Student: The target is the bacterial chemotaxis protein CheW: MNDKNKSVSEELQLVVFRLADEEFALDISQVREIIRMQEITPMPKAPDFITGVLNLRGQIVAVMDLAQRFAIKNSLRTDIARIIIVEVGDSKIGLIVDEVPEVIRMSLNDMEPTPAMIESKVHAEFIKGVGKFQDRLIIVLDAGSILSKEESAHLPVQTEQ

The starting binder is this nanobody: QVQLQESGGGLVQAGGSLRLSCTVSGRISGVVIMGWFRQAAGKGREFVAAMDWDDGNQYHTDSVKGRFTISKDSAKNTMYLQMNSLKPEDTAVYYCAHSPFTDRPESPNYYANWGQGTQVTVSS

Folding the sequences together gives this model.
């Protein structure tokens, strides 16, 4: 009767993505879908990290340039760039990333506290932790925290449905 | 999360038919593409067929085109693979899988959850 105590409940399924030379991930439970780059309608007066909006099957979705959000200078948008659609409450937000190469499974035991050097690149409140996977260091983010309460209050109302 | 269970495998003579089923349970809202892969002994997983769960667009590898048909029953949350005119080279363990990606249904790296597999053996 110990099958319920196995480590299956201690794994994360992660969507791995890249911004320049850094690897990040999101828990797949927060990801609705991953789409190719498409035309983004600019929004005047939006915060700098909001690129604009797109039409996802009739729903207007705000789109964020994640490299710009994290002030990553060497990000280069190519044909392998993707938009990760995440769900935050009842809303959807698109995250532009340089590449989404794979989905992985990683043990929670491989998560470690965020080193201070990584916190200087990315606000600590966005980070669930740092995972070690096959000699790779992957910064695991929380999609629900990528827009802070302050930033959500400054979003244009046109991103709502 | 999403749970996948295949059924319908077995032993069949060349030229025969089988229908595989893949039942989806759990958090179905994250299902974008459902796919079938197969793995013959000593080989990697090979793409067979896939479908977009919402719009029904279908994809088949060339070697099964015209012989295999993918379909779904949304009320039962079940995907099917109808395999006709089976050949010995179709012998493999068949897996269903789901992907949050809207493109590249042939890439196994894009699939998040996988079933346990069902054996299909085609005798000559």
């Amino acid at each position: 009767m110990n099958d319920k105590n196995k480590s299956v409940s201690e794994e994360l399924q992660l969507v791995v993505f890249r911004l320049a030379d850094e690897e990040f991930a999101l828990d797949i439970s927060q990801v609705r879908e991953i789409i190719r780059m498409q035309e983004i309608t600019p929004m005047p007066k939006a915060p700098d990290f909001i690129t604009g909006v797109l039409n996802l099957r009739g729903q207007i979705v705000a789109v964020m340039d994640l490299a710009q959000r994290f002030a990553i200078k060497n990000s280069l948008r190519t044909d392998i760039a993707r938009i990760i659609i995440v769900e935050v409450g009842d809303s959807k937000i698109g995250l532009i990333v340089d590449e989404v190469p794979e989905v992985i499974r990683m043990s929670l035991n491989d998560m470690e506290p965020t080193p201070a050097m990584i916190e200087s690149k990315v606000h600590a409140e966005f980070i669930k932790g740092v995972g070690k996977f096959q000699d790779r260091l992957i910064i695991v983010l929380d999609a629900g925290s990528i827009l802070s309460k302050e930033e959500s209050a400054h979003l244009p109302v046109q991103t709502e449905q | 999360q999403v749970q996948l269970q295949e059924s319908g495998g077995g032993l069949v003579q060349a030229g025969g038919s089988l229908r595989l089923s893949c039942t989806v349970s759990g958090r179905i809202s994250g299902v974008v593409i459902m796919g079938w892969f197969r793995q013959a002994a000593g080989k990697g997983r090979e793409f067979v067929a896939a479908m977009d769960w919402d719009d029904g667009n279908q994809y088949h590898t060339d070697s099964v085109k015209g012989r295999f048909t993918i379909s779904k029953d949304s009320a039962k949350n079940t995907m099917y693979l109808q395999m006709n005119s089976l050949k010995p080279e179709d012998t493999a363990v068949y897996y269903c899988a789901h992907s949050p990606f809207t493109d590249r249904p042939e890439s196994p790296n894009y699939y998040a959850n996988w079933g346990q597999g069902t054996q299909v053996t085609v005798s000559s």

Where do they meet?

Tutor: The CheW site includes Ile28 in a helix; Gln13, Arg32 to Ile35, Arg82, Val103 and Arg105 in strands; and Val31, Arg36, Arg57 and Val100 to Glu102 in loops. The nanobody, numbered sequentially rather than by an antibody scheme, engages mainly through CDR3. Every structure and outcome here is a computed view of the interface, not a laboratory measurement. Each trial makes substitutions in the best nanobody so far, the reference.

Student: What happens to binding in the Ser29Asp/Gly30Leu/Val31Ile/Pro100Leu variant?

Tutor: It likely stays put, so the reference stands. In CDR1, Asp29 keeps the backbone hydrogen bond to CheW's Arg32, Leu30 rests against that arginine, and Ile31 makes no steady contact. In CDR3, Leu100 adds contact with CheW's Val31. The extra packing brings no clear net gain.

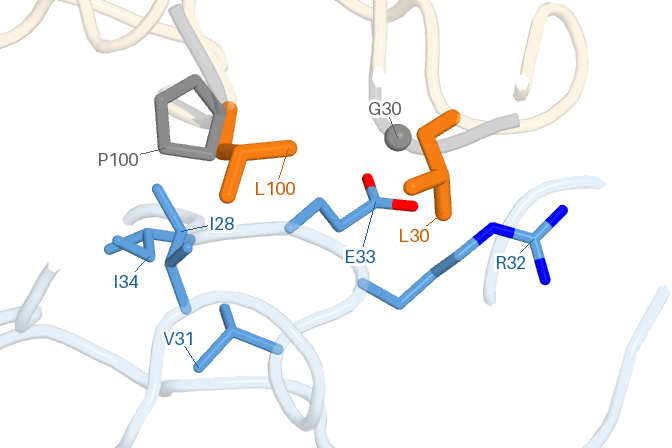
Pro100Leu and Gly30Leu near CheW's Ile28, Val31 and Arg32, with old side chains gray, new ones orange and target residues blue. Here and below, any dashes link polar atoms that lie close in one sampled model; the text goes by what most predictions agree on, which may be fewer bonds.

Student: Assume Val32Lys/Pro100Tyr/Arg104Gln/Asn109Trp is introduced. Is binding predicted to drop?

Tutor: Yes, sharply, and the model cannot place the nanobody reliably. In the reference, Val32 leans on CheW's Glu33, Pro100 meets its Ile28, and Asn109 pairs backbones with its Val103. Bulky rings may fit poorly here, but no substitution is isolated.

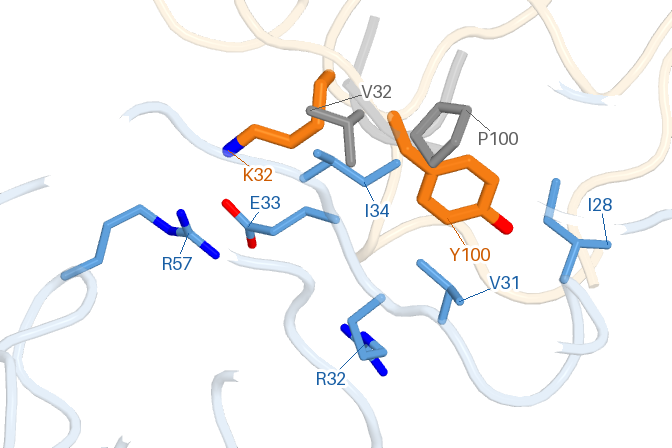
Pro100Tyr and Val32Lys near CheW's Ile28, Glu33 and Ile34.

Student: Does Asp103Phe/Ala112His give CheW a stronger partner?

Tutor: No, a far weaker one is predicted, with no dependable placement. Asp103 forms salt bridges with CheW's Arg36 and Arg82, which phenylalanine cannot do. Histidine also adds bulk where Ala112's backbone bonds to CheW's Gln13.

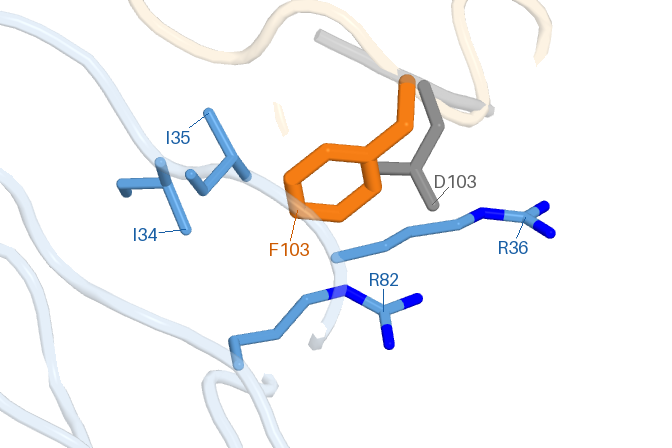
Asp103Phe laid onto the earlier design's pose, near CheW's Arg36 and Arg82.

Student: Would Ser29Ile/Tyr110Phe/Tyr111Trp/Ala112Gly count as affinity-maturing?

Tutor: No, it erodes predicted affinity. Hydrogen bonds from positions 29 and 112 to CheW's Arg32 and Gln13 disappear. Phe110 only grazes CheW's Pro101, where tyrosine sat firmly, and Trp111 remains marginal. The unchanged Thr102 also loses CheW's Ile35, suggesting a wider loosening.

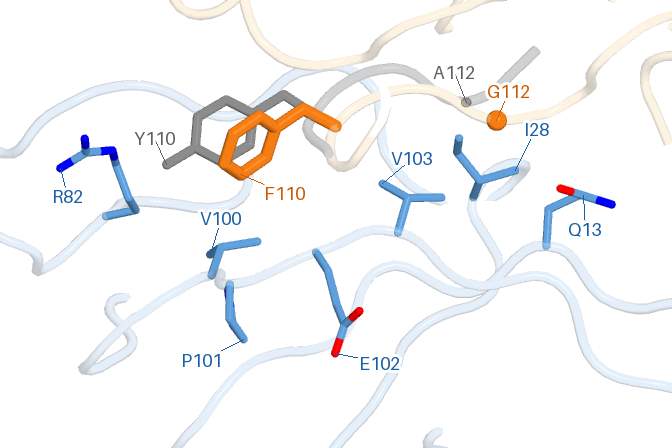
Tyr110Phe and Ala112Gly near CheW's Gln13, Pro101 and Val103.

Student: Does Pro100Ile/Tyr111Phe/Ala112Arg compromise binding?

Tutor: Yes, severely in the prediction, leaving the pose uncertain. Tyr111 only brushes CheW's Val103, whereas Pro100 and Ala112 make backbone hydrogen bonds to the target. Branched isoleucine or long arginine might disturb those.

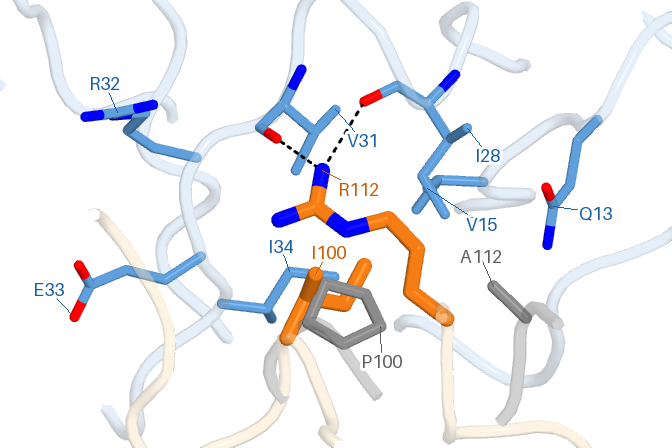
Pro100Ile and Ala112Arg near CheW's Gln13, Ile28 and Ile34.

Student: Consider Arg27Tyr/Asp54Arg/Phe101Tyr/Ser107Tyr. Does it raise, lower or preserve binding?

Tutor: It raises predicted binding and becomes the reference. Tyr101 keeps phenylalanine's contacts with CheW's Ile34 and Val100 and adds hydrogen bonds to the target backbone at Val100 and Glu102, as a hydroxyl allows. In CDR2, Arg54 gains a salt bridge to CheW's Glu33, despite the like charge of CheW's Arg57 nearby. Tyr27 and Tyr107 make little or no contact. The new polar bonds plausibly explain the gain, though neither position is tested alone.

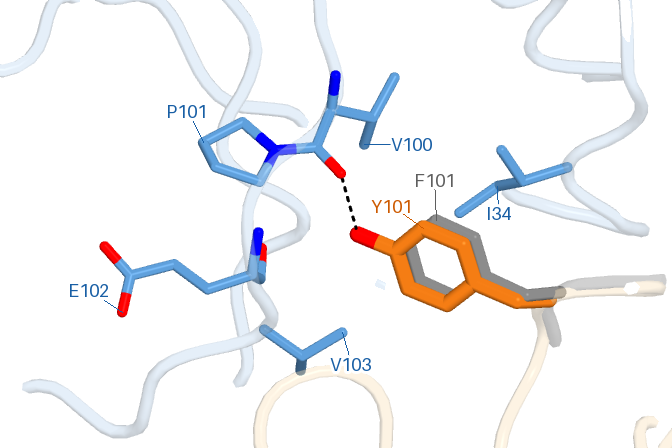
Phe101Tyr near CheW's Ile34, Val100 and Glu102.

Student: What happens with Pro100Trp/Thr102Asn?

Tutor: Binding likely falls steeply, and no convincing pose emerges. Pro100 and Thr102 both pair backbones with CheW's Ile34, and Thr102 also touches its Ile35. Tryptophan may crowd this pairing, while asparagine lacks threonine's compact, branched shape.

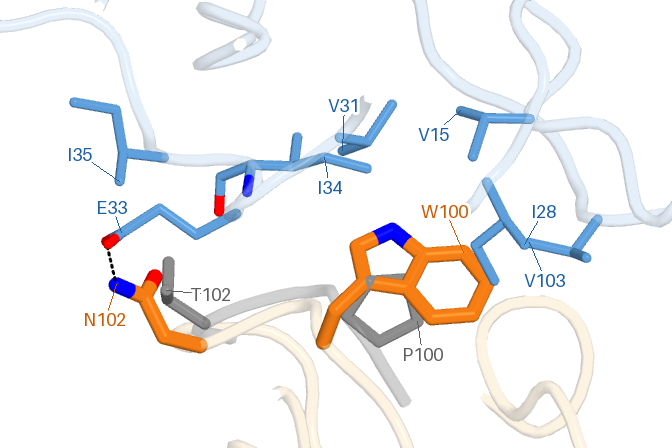
Pro100Trp and Thr102Asn near CheW's Ile28, Ile34 and Ile35.

Student: Suppose Asp103Thr/Tyr110Met is introduced. Is binding predicted to drop?

Tutor: Yes, greatly, with the placement in doubt. Threonine offers no negative charge to CheW's Arg36 and Arg82, and methionine removes the flat ring lying against its Pro101. Either loss could matter.

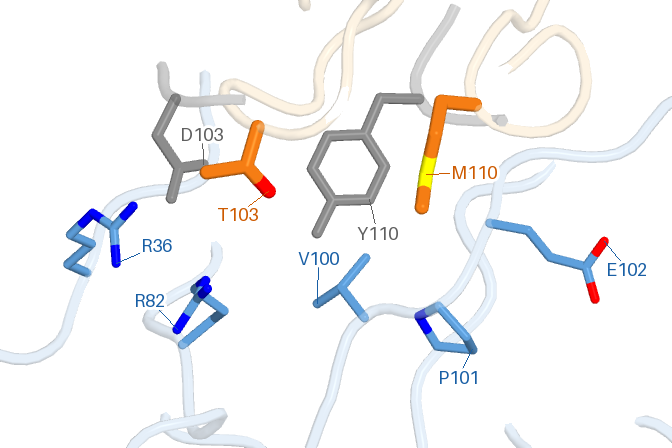
Tyr110Met and Asp103Thr near CheW's Pro101, Arg36 and Arg82.

Student: Can you check whether Ile28Thr/Ser29Leu makes a stronger partner?

Tutor: Yes, it is predicted to be stronger, and it becomes the reference. Leu29 trades a backbone hydrogen bond for packing against CheW's Val31 and Arg32, while Thr28, like the isoleucine before it, makes no steady contact. The nanobody's Gln1 gains a hydrogen bond to CheW's Gln13, although Pro100 loses CheW's Ile28. The new contacts may outweigh the losses.

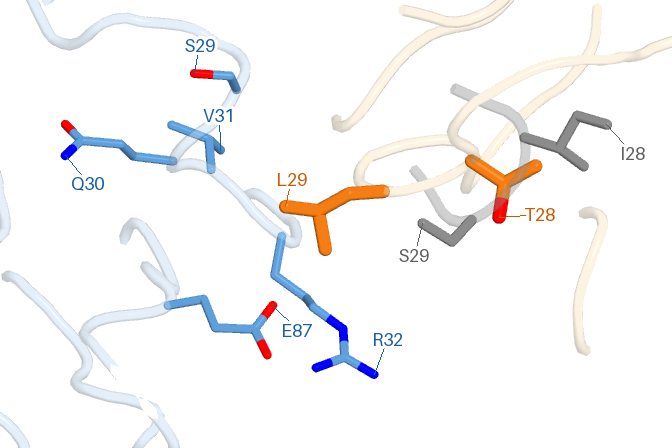
Ser29Leu and Ile28Thr near CheW's Val31 and Arg32.

Student: Is Leu29Ile/Thr102Gly/Tyr110Arg an affinity-maturing change?

Tutor: No, predicted affinity erodes badly. Gly102 keeps the backbone pairing with CheW's Ile34 but loses threonine's additional hydrogen bond there and its contact with Ile35. Arg110 gives up CheW's Pro101 and brings positive charge near its Arg82, which is probably repulsive. Ile29 swaps CheW's Val31 for Glu87.

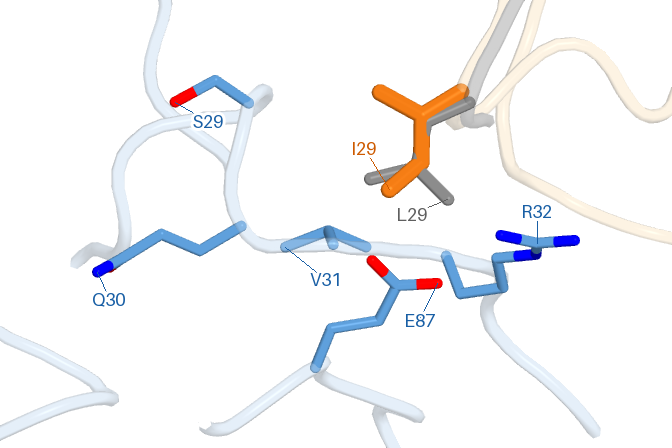
Leu29Ile near CheW's Val31, Arg32 and Glu87.

Student: Does Gly30Phe/Arg54Ala/Tyr110Asn compromise binding relative to the reference?

Tutor: Yes, heavily by prediction, and the pose is unresolved. Alanine cannot bridge to CheW's Glu33, asparagine has no ring for its Pro101, and phenylalanine adds bulk beside its Val31 and Arg32. The blame cannot be divided.

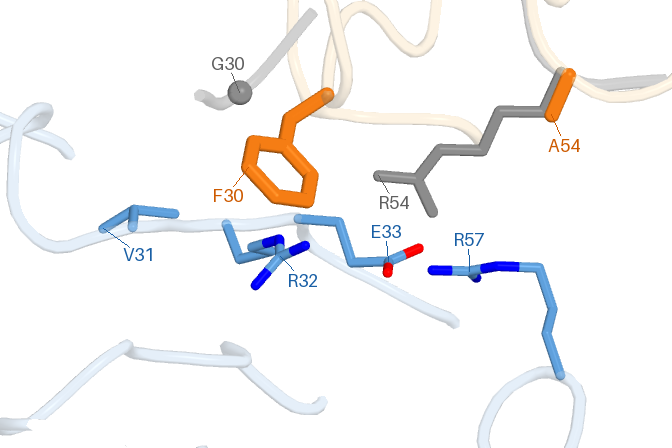
Gly30Phe and Arg54Ala laid onto the earlier design's pose, near CheW's Arg32, Glu33 and Arg57.

Student: Consider Asp103Asn/Arg104Pro/Asn109Asp/Tyr111Glu. Does binding rise, fall or hold?

Tutor: It is expected to fall a long way, with no trustworthy pose. Asparagine keeps Asp103's shape but not the charge that suits CheW's arginines. Asp109 puts an acid where asparagine touched CheW's Glu102, inviting repulsion. Arg104 and Tyr111 had little contact, though replacing them could reshape the loop.

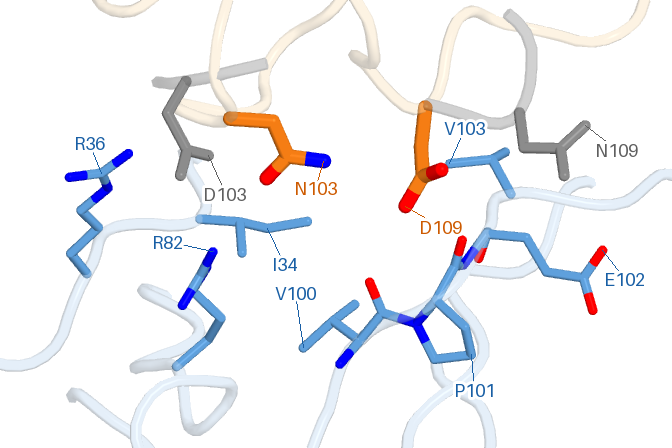
Asp103Asn and Asn109Asp laid onto the earlier design's pose, near CheW's Arg36, Arg82 and Glu102.

Student: What happens to binding with Tyr27Asn/Tyr111Lys?

Tutor: It likely goes far down, which the direct contacts hardly explain. Both tyrosines only skim the target, and Lys111 still skims CheW's Val103. Elsewhere, Gln1 loses CheW's Gln13 and Leu29 loses its Val31, while Pro100 regains its Ile28. Perhaps one of the tyrosines supports the nanobody's loop shape.

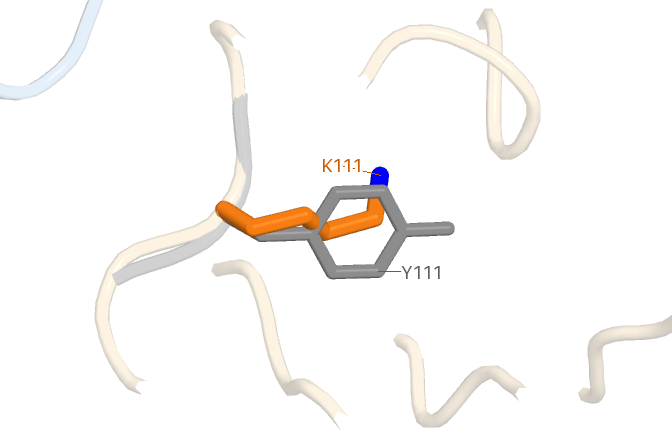
Tyr111Lys, with no target residue close enough to be drawn.

Student: Assume Gly30Ala/Tyr101Gly/Thr102Tyr/Asn109Asp. Is binding predicted to drop?

Tutor: Yes, drastically, and the model settles on no clear pose. Gly101 removes the ring and hydroxyl that engage CheW's Ile34, Val100 and Glu102. Tyr102 may be too large beside CheW's Ile35, and Asp109 again risks repelling its Glu102.

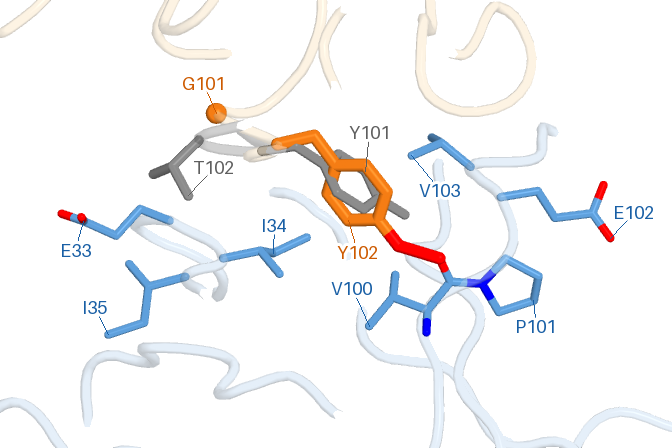
Thr102Tyr and Tyr101Gly near CheW's Ile34, Ile35 and Val100.

Student: Does Tyr27Leu/Pro100Leu/Ala112Gly give a stronger partner than the reference?

Tutor: No, a much weaker one is predicted. Leu100 reaches CheW's Ile28 and Val31, but Leu27 makes no steady contact and Gly112 loses the bond to CheW's Gln13. Despite some gains elsewhere, Asn109 and Tyr110 release CheW's Val103 and Pro101. Glycine's flexibility may loosen this end of CDR3, consistent with the earlier Gly112 variant.

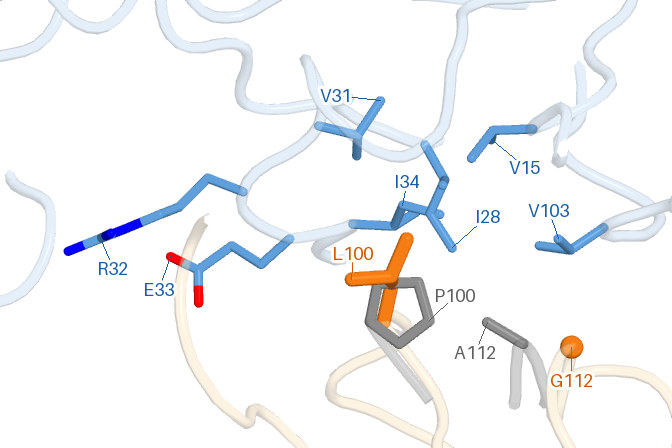
Pro100Leu and Ala112Gly near CheW's Ile28, Val31 and Val103.

Student: Would Tyr101Gly/Thr102Ala/Asn109Asp mature affinity?

Tutor: No, predicted affinity erodes sharply, and the placement is unreliable. Position 102 is now small, so crowding there cannot explain this result. Stripping the side chains that hold CheW's Ile34, Ile35 and Val100 could, as could the acid near its Glu102.

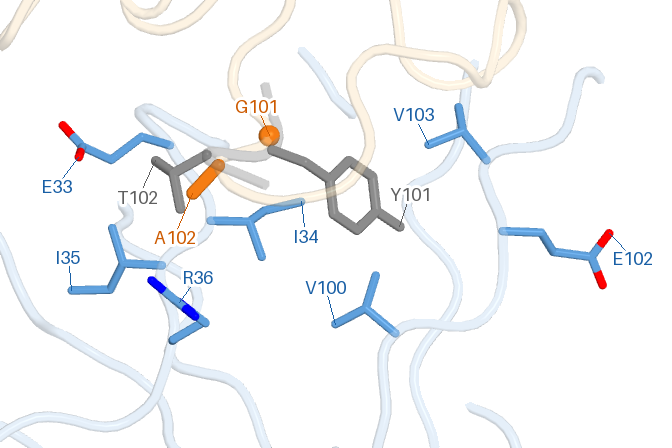
Tyr101Gly and Thr102Ala near CheW's Ile34, Ile35 and Val100.

Student: Does Arg54Met/Asp103Gly/Asn113Ser compromise binding?

Tutor: Yes, the predicted loss is large, with no assured pose. The charges pairing with CheW's Glu33, Arg36 and Arg82 are gone, and serine may be too short for Asn113's hydrogen bonds to CheW's Gln13 and Arg105.

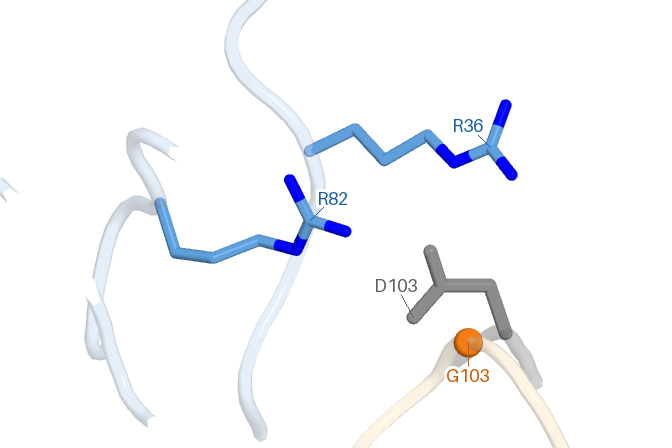
Asp103Gly laid onto the earlier design's pose, near CheW's Arg36 and Arg82.

Student: Consider Leu29Asp/Pro100Leu/Arg104Gly. Does it raise, lower or preserve binding?

Tutor: It raises predicted binding and becomes the reference. Leu100 keeps the backbone pairing with CheW's Ile34 and extends to its hydrophobic Ile28 and Val31. Asp29 surrenders leucine's contacts, Gln1 loses its bond, and position 104 has no steady contact before or after. Leu100 looks helpful, but it also appears in a level variant and a much weaker one, so context matters. Removing positive charge near this arginine-rich site might also contribute.

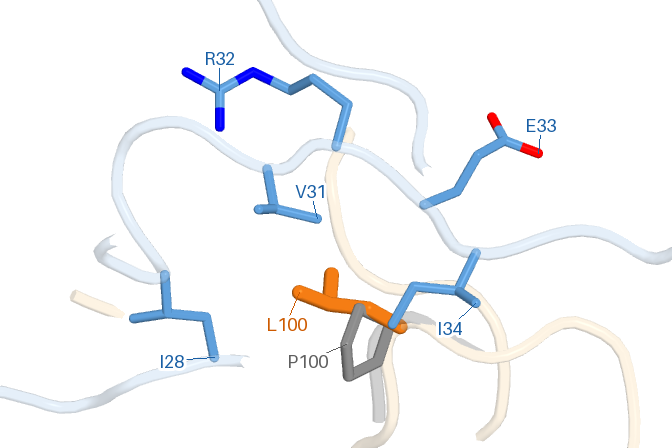
Pro100Leu near CheW's Ile28, Val31 and Ile34.

Student: Which design is best overall?

Tutor: That last one, with a confidently modelled interface and far better predicted binding than the start. It carries Arg27Tyr/Ile28Thr/Ser29Asp/Asp54Arg/Pro100Leu/Phe101Tyr/Arg104Gly/Ser107Tyr.

Its sequence is: QVQLQESGGGLVQAGGSLRLSCTVSGYTDGVVIMGWFRQAAGKGREFVAAMDWRDGNQYHTDSVKGRFTISKDSAKNTMYLQMNSLKPEDTAVYYCAHSLYTDGPEYPNYYANWGQGTQVTVSS

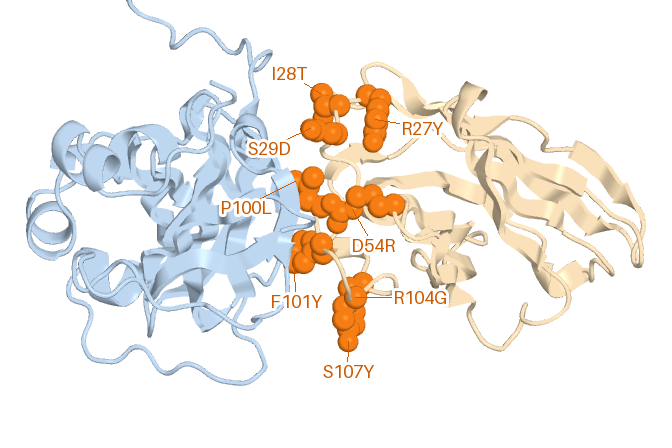
The whole final complex, with CheW pale blue, the nanobody pale orange and side chains that differ from the start as orange spheres.

Student: So what does CheW want from a binder?

Tutor: The predictions favor a CDR3 that pairs backbones with CheW's Ile34 and Val103. Along it, they favor leucine or proline at 100 near CheW's Ile28, tyrosine at 101 for both packing and hydrogen bonding, threonine at 102 against CheW's Ile35, and aspartate at 103 for its Arg36 and Arg82. Further on, they favor neutral Asn109 beside CheW's Glu102, Tyr110 against its Pro101, and Ala112 and Asn113 at its Gln13. In CDR2, arginine at 54 complements CheW's Glu33. Positions 29 and 104 tolerate quite different side chains.

They disfavor aromatic bulk at 100, losing the charge at 103, an acid at 109, and replacing Tyr101, Thr102, Tyr110 or Ala112. Even the lightly contacting Tyr27 and Tyr111 deserve caution. Because every trial combines substitutions, these preferences remain inferences about individual positions.